User: The target is a phage protein from Staphylococcus.

Target sequence: MSNQDLFDELEKKSYKLEDIFTKEEIKKYKAEDQLRAGKTQYVETGKDTATLYLSSAYTKTIAALGAGAISVISALTGGLVGAGVGGFLGSIAASNIDTSKGIYIKLKTKKNAAGEYVLTGEKWGYQ

Starting nanobody, numbered sequentially along the chain: DVQLVESGGGLVQPGGSLRLSCAASESISNLGAMAWYRQGPGEQRELVAVIFSFGATNYADSVKGRFTISRDNAKNMVYLLMSNLRPEDTAVYYCNRFLGDPWGQGTQVTVSS

Predicted structure:
């Protein structure tokens, strides 16, 4: 889940990248993907627990879009990171977050009302 | 670097079945959650199915009830059993860690009457 994947999904949803990022930031994030930095990743930490690491491009997106960021991240994660993380994204956006930093979200797997496995947020912090 | 090699694609008629295989160069137990993705002509790559290391699964709505993801940790294999195939399932299918990079070459699935 690269920074370019984020840009493509934002444009698919009719957001303008220049409303969220400067031209210099877009160039930096594209170069970051080429260096294989691994700033965004999903790491299982236990039987039903994991950590989602998100690059600072995602932090800027959350700050800019607020609750609207959930639809973007949900699309990029196939719906696994969806309504159960929406409260954390709203809380992150309402905080005076440092958008120069990536974040992490501690996740737990649970079944939804339909019996499907989805991810729920438990806490967040800076990378 | 982890190498993931997809195989089992081909040409199939609508309603047909295929089993895709993904061979990993290192332990998938250590890789954690594994996934299948697909990319149709002129489309962005999309998540199809996820299997967590503890065995739970999740599917895209478009394939739910028709596709089954499985893993064999002992053989370092991930599988996608596709049933009741439709023309819109035509794509290159990729195996990876969930939200992982980079991508292999994939395996082509073509569903055509």

Model: Every structure and binding outcome discussed here is computed rather than measured.

User: What does A56->D in the binder's CDR2 do?

Model: It is predicted to impair binding. A56 rests against target Y117, and aspartate adds a hydrogen bond there. However, binder A33 loses its backbone hydrogen bond to target E44, and binder F54 leaves target T109, losses that may outweigh the gain. The starting design remains the current lead.

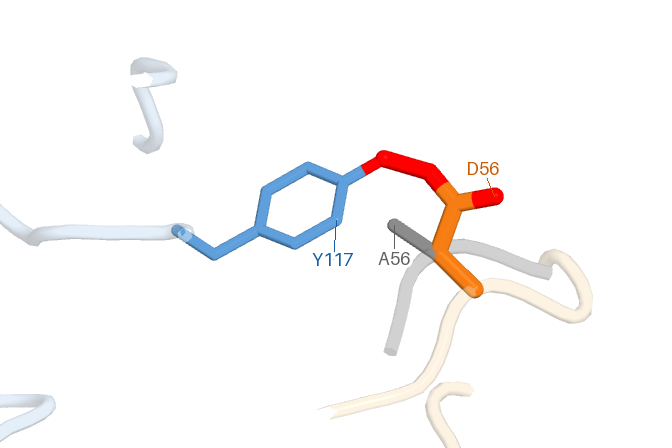
A56->D beside target Y117, with the old side chain gray, the new one orange and target residues blue. Only one of the repeated predictions is pictured each time, with dashes for its possible hydrogen bonds; a bond that most other predictions lack is treated as absent in the text.

User: And R97->G in CDR3?

Model: The calculation strongly disfavors it. R97 has no consistent contact with the target, yet with glycine the model cannot place the binder reliably. The contacts don't explain this, though glycine may loosen the loop.

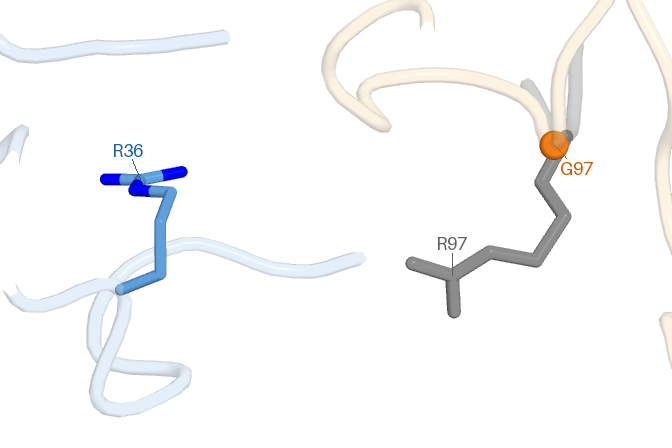
R97->G, shown with target R36.

User: What about G100->D, further along that loop?

Model: By the model, this variant is less likely to bind. Either residue only grazes target M1, while binder Q44 and L47 gain contacts with target D8 and T77. Nothing there accounts for the decline, and glycine stays.

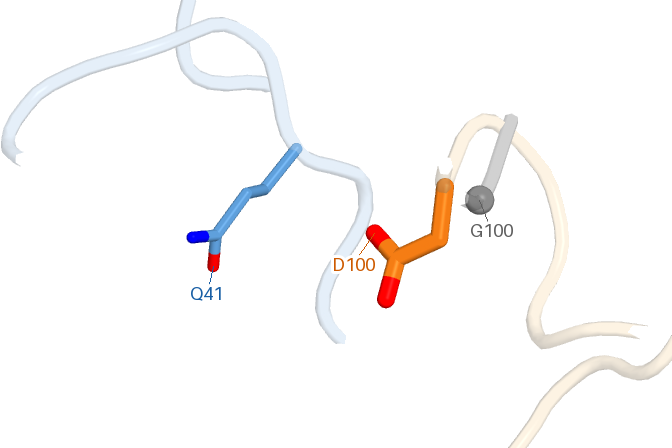
G100->D, shown with target Q41.

User: How does S53->D in CDR2 fare?

Model: It is predicted to be very harmful. Serine hydrogen-bonds to target E44 through both backbone and side chain. Aspartate keeps only the backbone bond and sets a negative charge beside the glutamate, probably replacing attraction with repulsion.

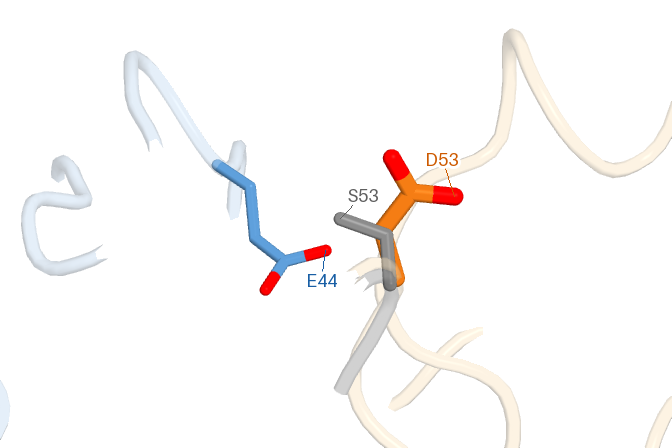
S53->D next to target E44.

User: Suppose F52->L/R97->E/G100->S are made together.

Model: The combination is disfavored by the calculation. In CDR2, F52 lies against target Y42, which leucine hardly reaches, and neither new CDR3 residue makes a lasting contact. Binder R45 gains a salt bridge to target D5, but binder N58 and K64 lose their bonds to target Y117 and E116. No single substitution can be blamed.

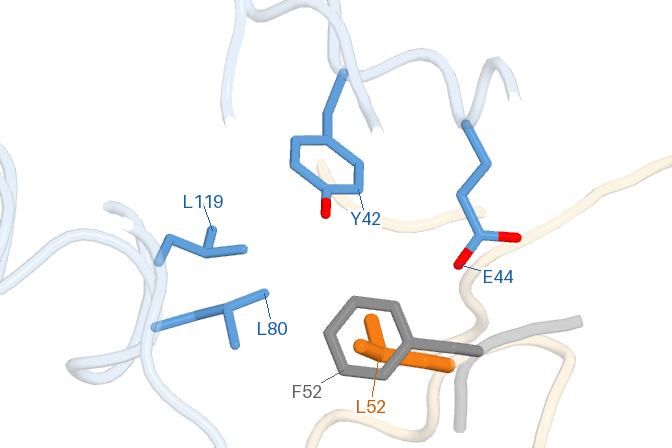
F52->L among target Y42, E44, L80 and L119.

User: What happens with F98->Y in CDR3?

Model: This step is predicted to improve binding. Phenylalanine sits against target Y42 and L80. Tyrosine keeps Y42, trades L80 for T77 and hydrogen-bonds to the T77 backbone. Its hydroxyl seems to add a polar anchor while preserving aromatic packing. This variant becomes the current lead.

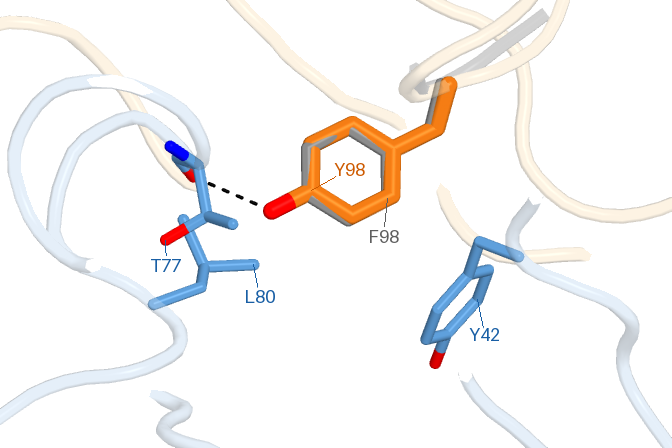
F98->Y with target Y42, T77 and L80.

User: Next is G32->H/S53->D/F54->E, across CDR1 and CDR2.

Model: The model finds this far less likely to bind and gives no dependable pose. In the current lead, G32 skims target E44, S53 bonds to it, and F54 lies against target K47 and T109. Adding acids near E44 while removing an aromatic ring is a plausible cause, and S53->D was already disfavored alone.

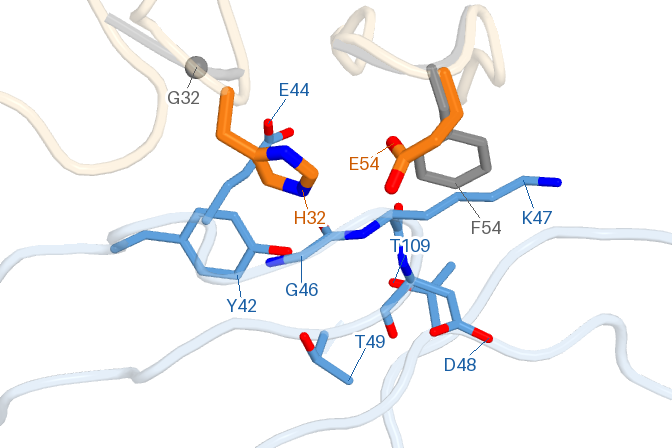
G32->H and F54->E, overlaid on the earlier design's pose, near target Y42, E44, K47 and T109.

User: And A56->G/D101->E?

Model: The calculation favors this pair. Glycine largely withdraws from target Y117, which binder F54 now contacts. In CDR3, the longer glutamate keeps the hydrogen bond to the target's M1 backbone and adds one to the S2 backbone, though it remains near negatively charged target D5. Binder Y98 also picks up target L80, while binder F52 leaves target Y42. Either substitution could be responsible, and both enter the current lead.

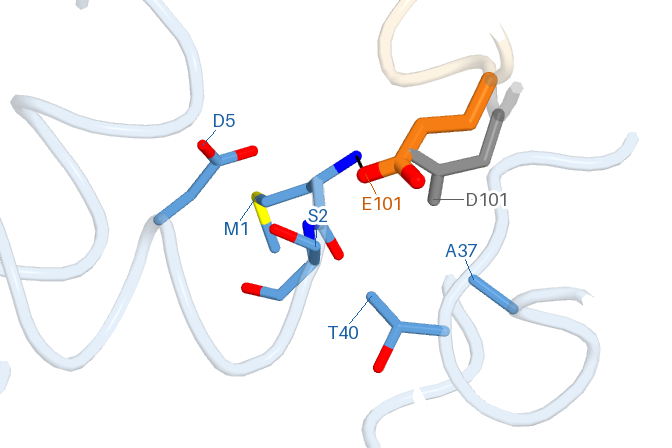
D101->E near target M1, S2 and D5.

User: What does Y98->M do?

Model: It is predicted to impair binding severely. Methionine still touches target Y42 and L80 but gives up both the packing and the hydrogen bond at T77. Neighboring binder L99 also loses its backbone bond to target M1. Hydrophobic bulk alone appears insufficient here.

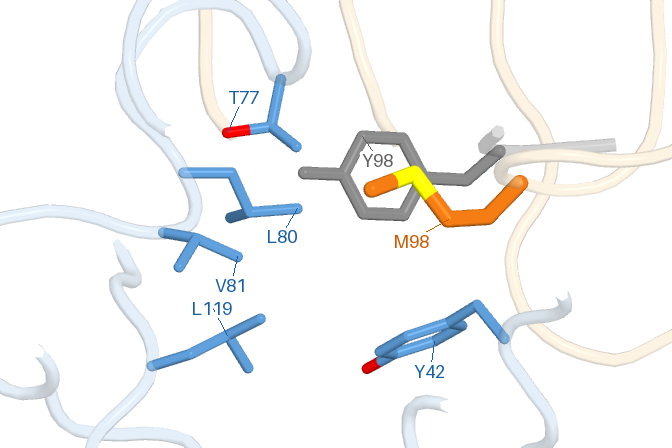
Y98->M with target Y42, T77 and L80.

User: How about G56->S?

Model: The model predicts it to be harmful. Glycine scarcely meets target Y117, whereas serine presses against it and forms a hydrogen bond. As with aspartate, the extra bond brings no predicted benefit. Perhaps the loop prefers glycine's flexibility, but the contacts leave this open.

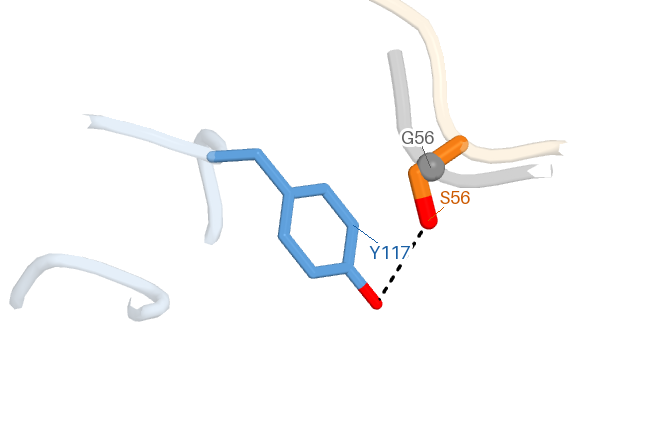
G56->S beside target Y117.

User: What comes of S53->H/F54->T/L99->Y?

Model: This set is heavily disfavored by the calculation, with no reliable placement. It alters S53's bonding to target E44, F54's packing against target K47, T109 and Y117, and L99's fit among target M1, Y42 and T77. Tyrosine might crowd that last site, but the effects cannot be separated.

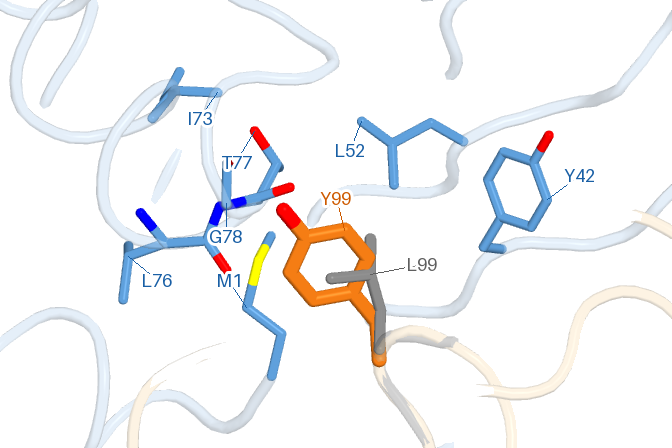
L99->Y, superimposed on the earlier design's pose, among target M1, Y42, L76 and T77.

User: And Y98->R?

Model: Arginine makes the binder much less likely to bind, by the model, and no trustworthy pose emerges. Tyrosine nestles among target Y42, T77 and L80, a largely nonpolar spot that probably accommodates a charged side chain poorly.

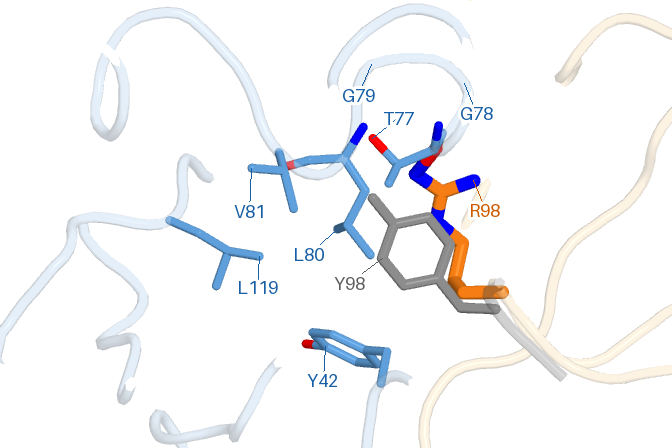
Y98->R with target Y42, T77, G78 and L80.

User: What about F54->L by itself?

Model: A large loss of binding is predicted. Phenylalanine spans target K47, T109 and Y117, but leucine reaches only K47. Although binder F52 regains target Y42, the result suggests that position 54 needs a broad aromatic surface.

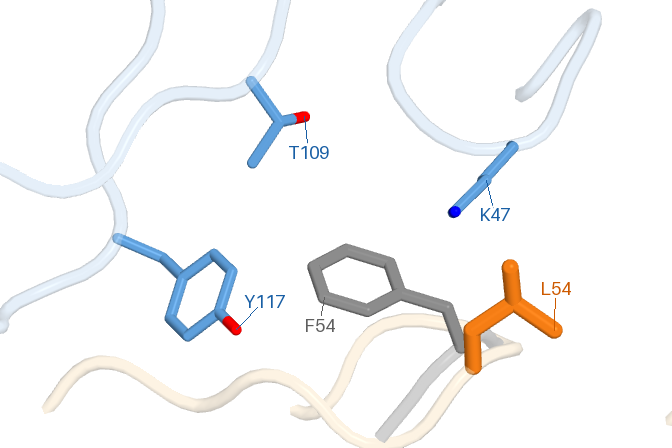
F54->L with target K47, T109 and Y117.

User: How does F52->Y/G56->V/R97->N turn out?

Model: It is predicted to be highly harmful, leaving the pose uncertain. In the current lead, F52 contacts target L80, Y117 and L119, while G56 and R97 just brush target Y117 and Q41, respectively. Replacing G56 or R97 alone was also disfavored, so F52->Y cannot be judged from this step.

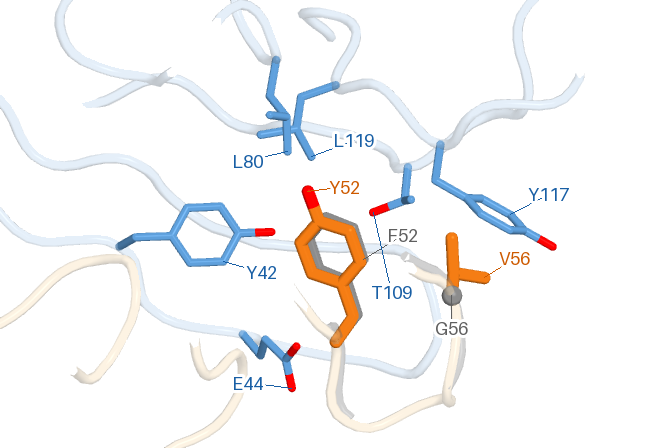
F52->Y and G56->V, overlaid on the earlier design's pose, near target L80, Y117 and L119.

User: And G32->Y/Y98->T?

Model: The calculation disfavors this by a wide margin and finds no convincing pose. Threonine removes the ring and the reach that Y98 uses at target Y42, T77 and L80, while tyrosine adds bulk where G32 grazes target E44. Either could be damaging.

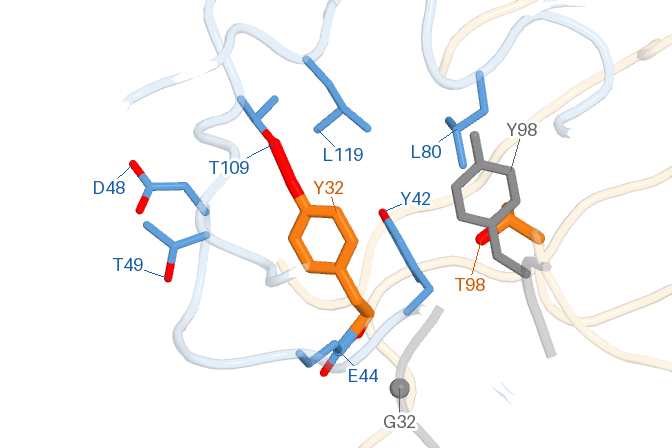
G32->Y and Y98->T near target Y42, E44 and L80.

User: What about A33->T/F52->R/F54->W?

Model: Together they make binding more likely, by the model. In CDR1, threonine keeps alanine's contact with target Y42 and its backbone bond to E44, adding packing and a side-chain hydrogen bond to E44. R52 retains target Y117 but gives up L80 and L119. W54 leaves target T109, stays against K47 and Y117, and hydrogen-bonds to the K47 backbone. The new bonds may explain the gain, though no substitution is tested alone. All three join the current lead.

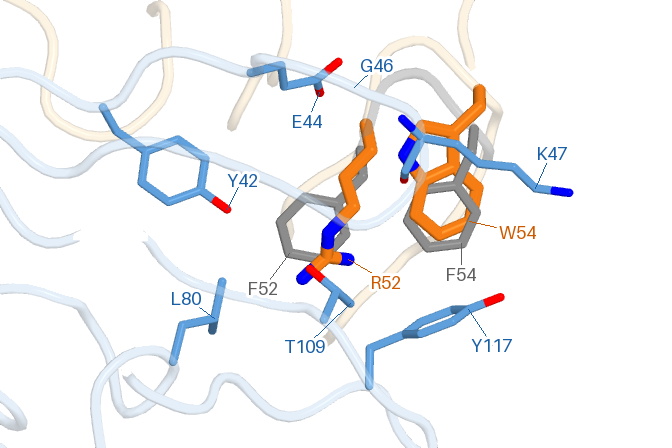
F52->R and F54->W among target K47, L80, T109 and Y117.

User: What does G32->K/S53->G do?

Model: The pair is predicted to impair binding greatly. Despite its opposite charge, lysine only skims target E44, as glycine did. Position 53 loses its hydrogen bonds to E44, and binder T33 slips off target Y42. Weaker anchoring around E44 is the likely explanation.

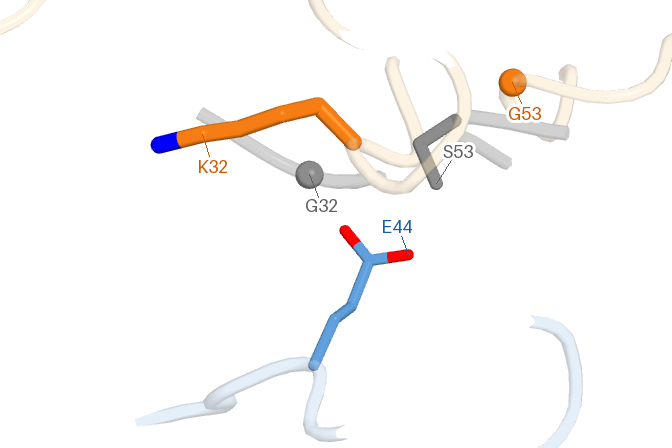
G32->K and S53->G beside target E44.

User: And S53->Y/N58->L/E101->T?

Model: These are strongly disfavored by the calculation. Y53 keeps only the backbone bond to target E44. In CDR2, L58 still meets target L80 but lacks asparagine's bond to the Y117 backbone, and T101 drops the bonds to target M1 and S2. Binder W54 also loses its K47 bond and Y117 contact on the target, and binder V50 leaves target L80. A new bond from binder R52 to target T109 apparently cannot compensate.

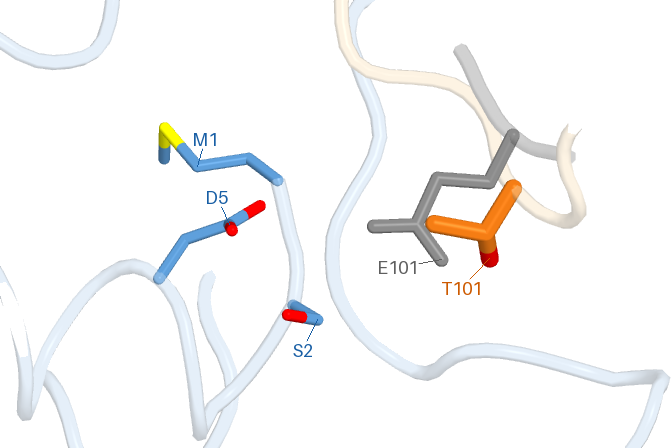
E101->T near target M1, S2 and D5.

User: Which design comes out best, and what does this target want?

Model: The best carries A33->T/F52->R/F54->W/A56->G/F98->Y/D101->E. It has a confidently modelled interface and is predicted to bind far better than the start.

Final sequence: DVQLVESGGGLVQPGGSLRLSCAASESISNLGTMAWYRQGPGEQRELVAVIRSWGGTNYADSVKGRFTISRDNAKNMVYLLMSNLRPEDTAVYYCNRYLGEPWGQGTQVTVSS

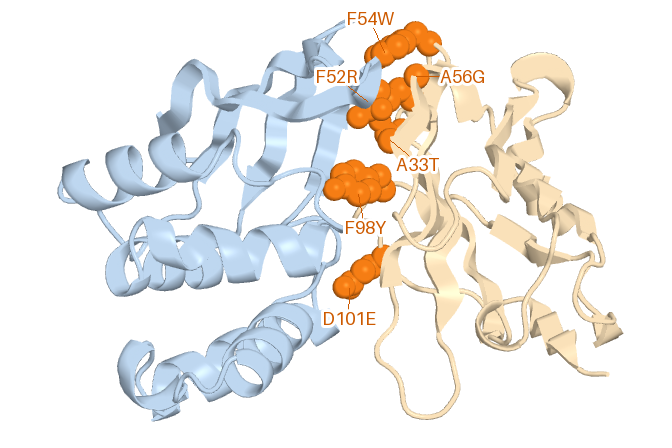
The whole final complex, with the target pale blue, the binder pale orange and side chains that differ from the start as orange spheres.

The predictions favor small hydroxyl-bearing residues facing target E44, namely binder S53 and, less certainly, T33. They favor a large aromatic at binder position 54, against target K47 and Y117, and tyrosine at 98, where it packs among target Y42, T77 and L80 and bonds to the T77 backbone.

Binder L99 and E101 hold the target's N-terminus. Supporting contacts come from binder V50 and N58 at target L80, R52 and N58 at target Y117, and K64's salt bridge to target E116. The model also prefers keeping binder R97 and glycine at 56 and 100, although their contacts don't show why.

The predictions argue against an acid at 53, a smaller aliphatic residue at 54, and methionine or arginine at 98. They also caution against chasing hydrogen bonds for their own sake, since those added at position 56 come with weaker predicted binding.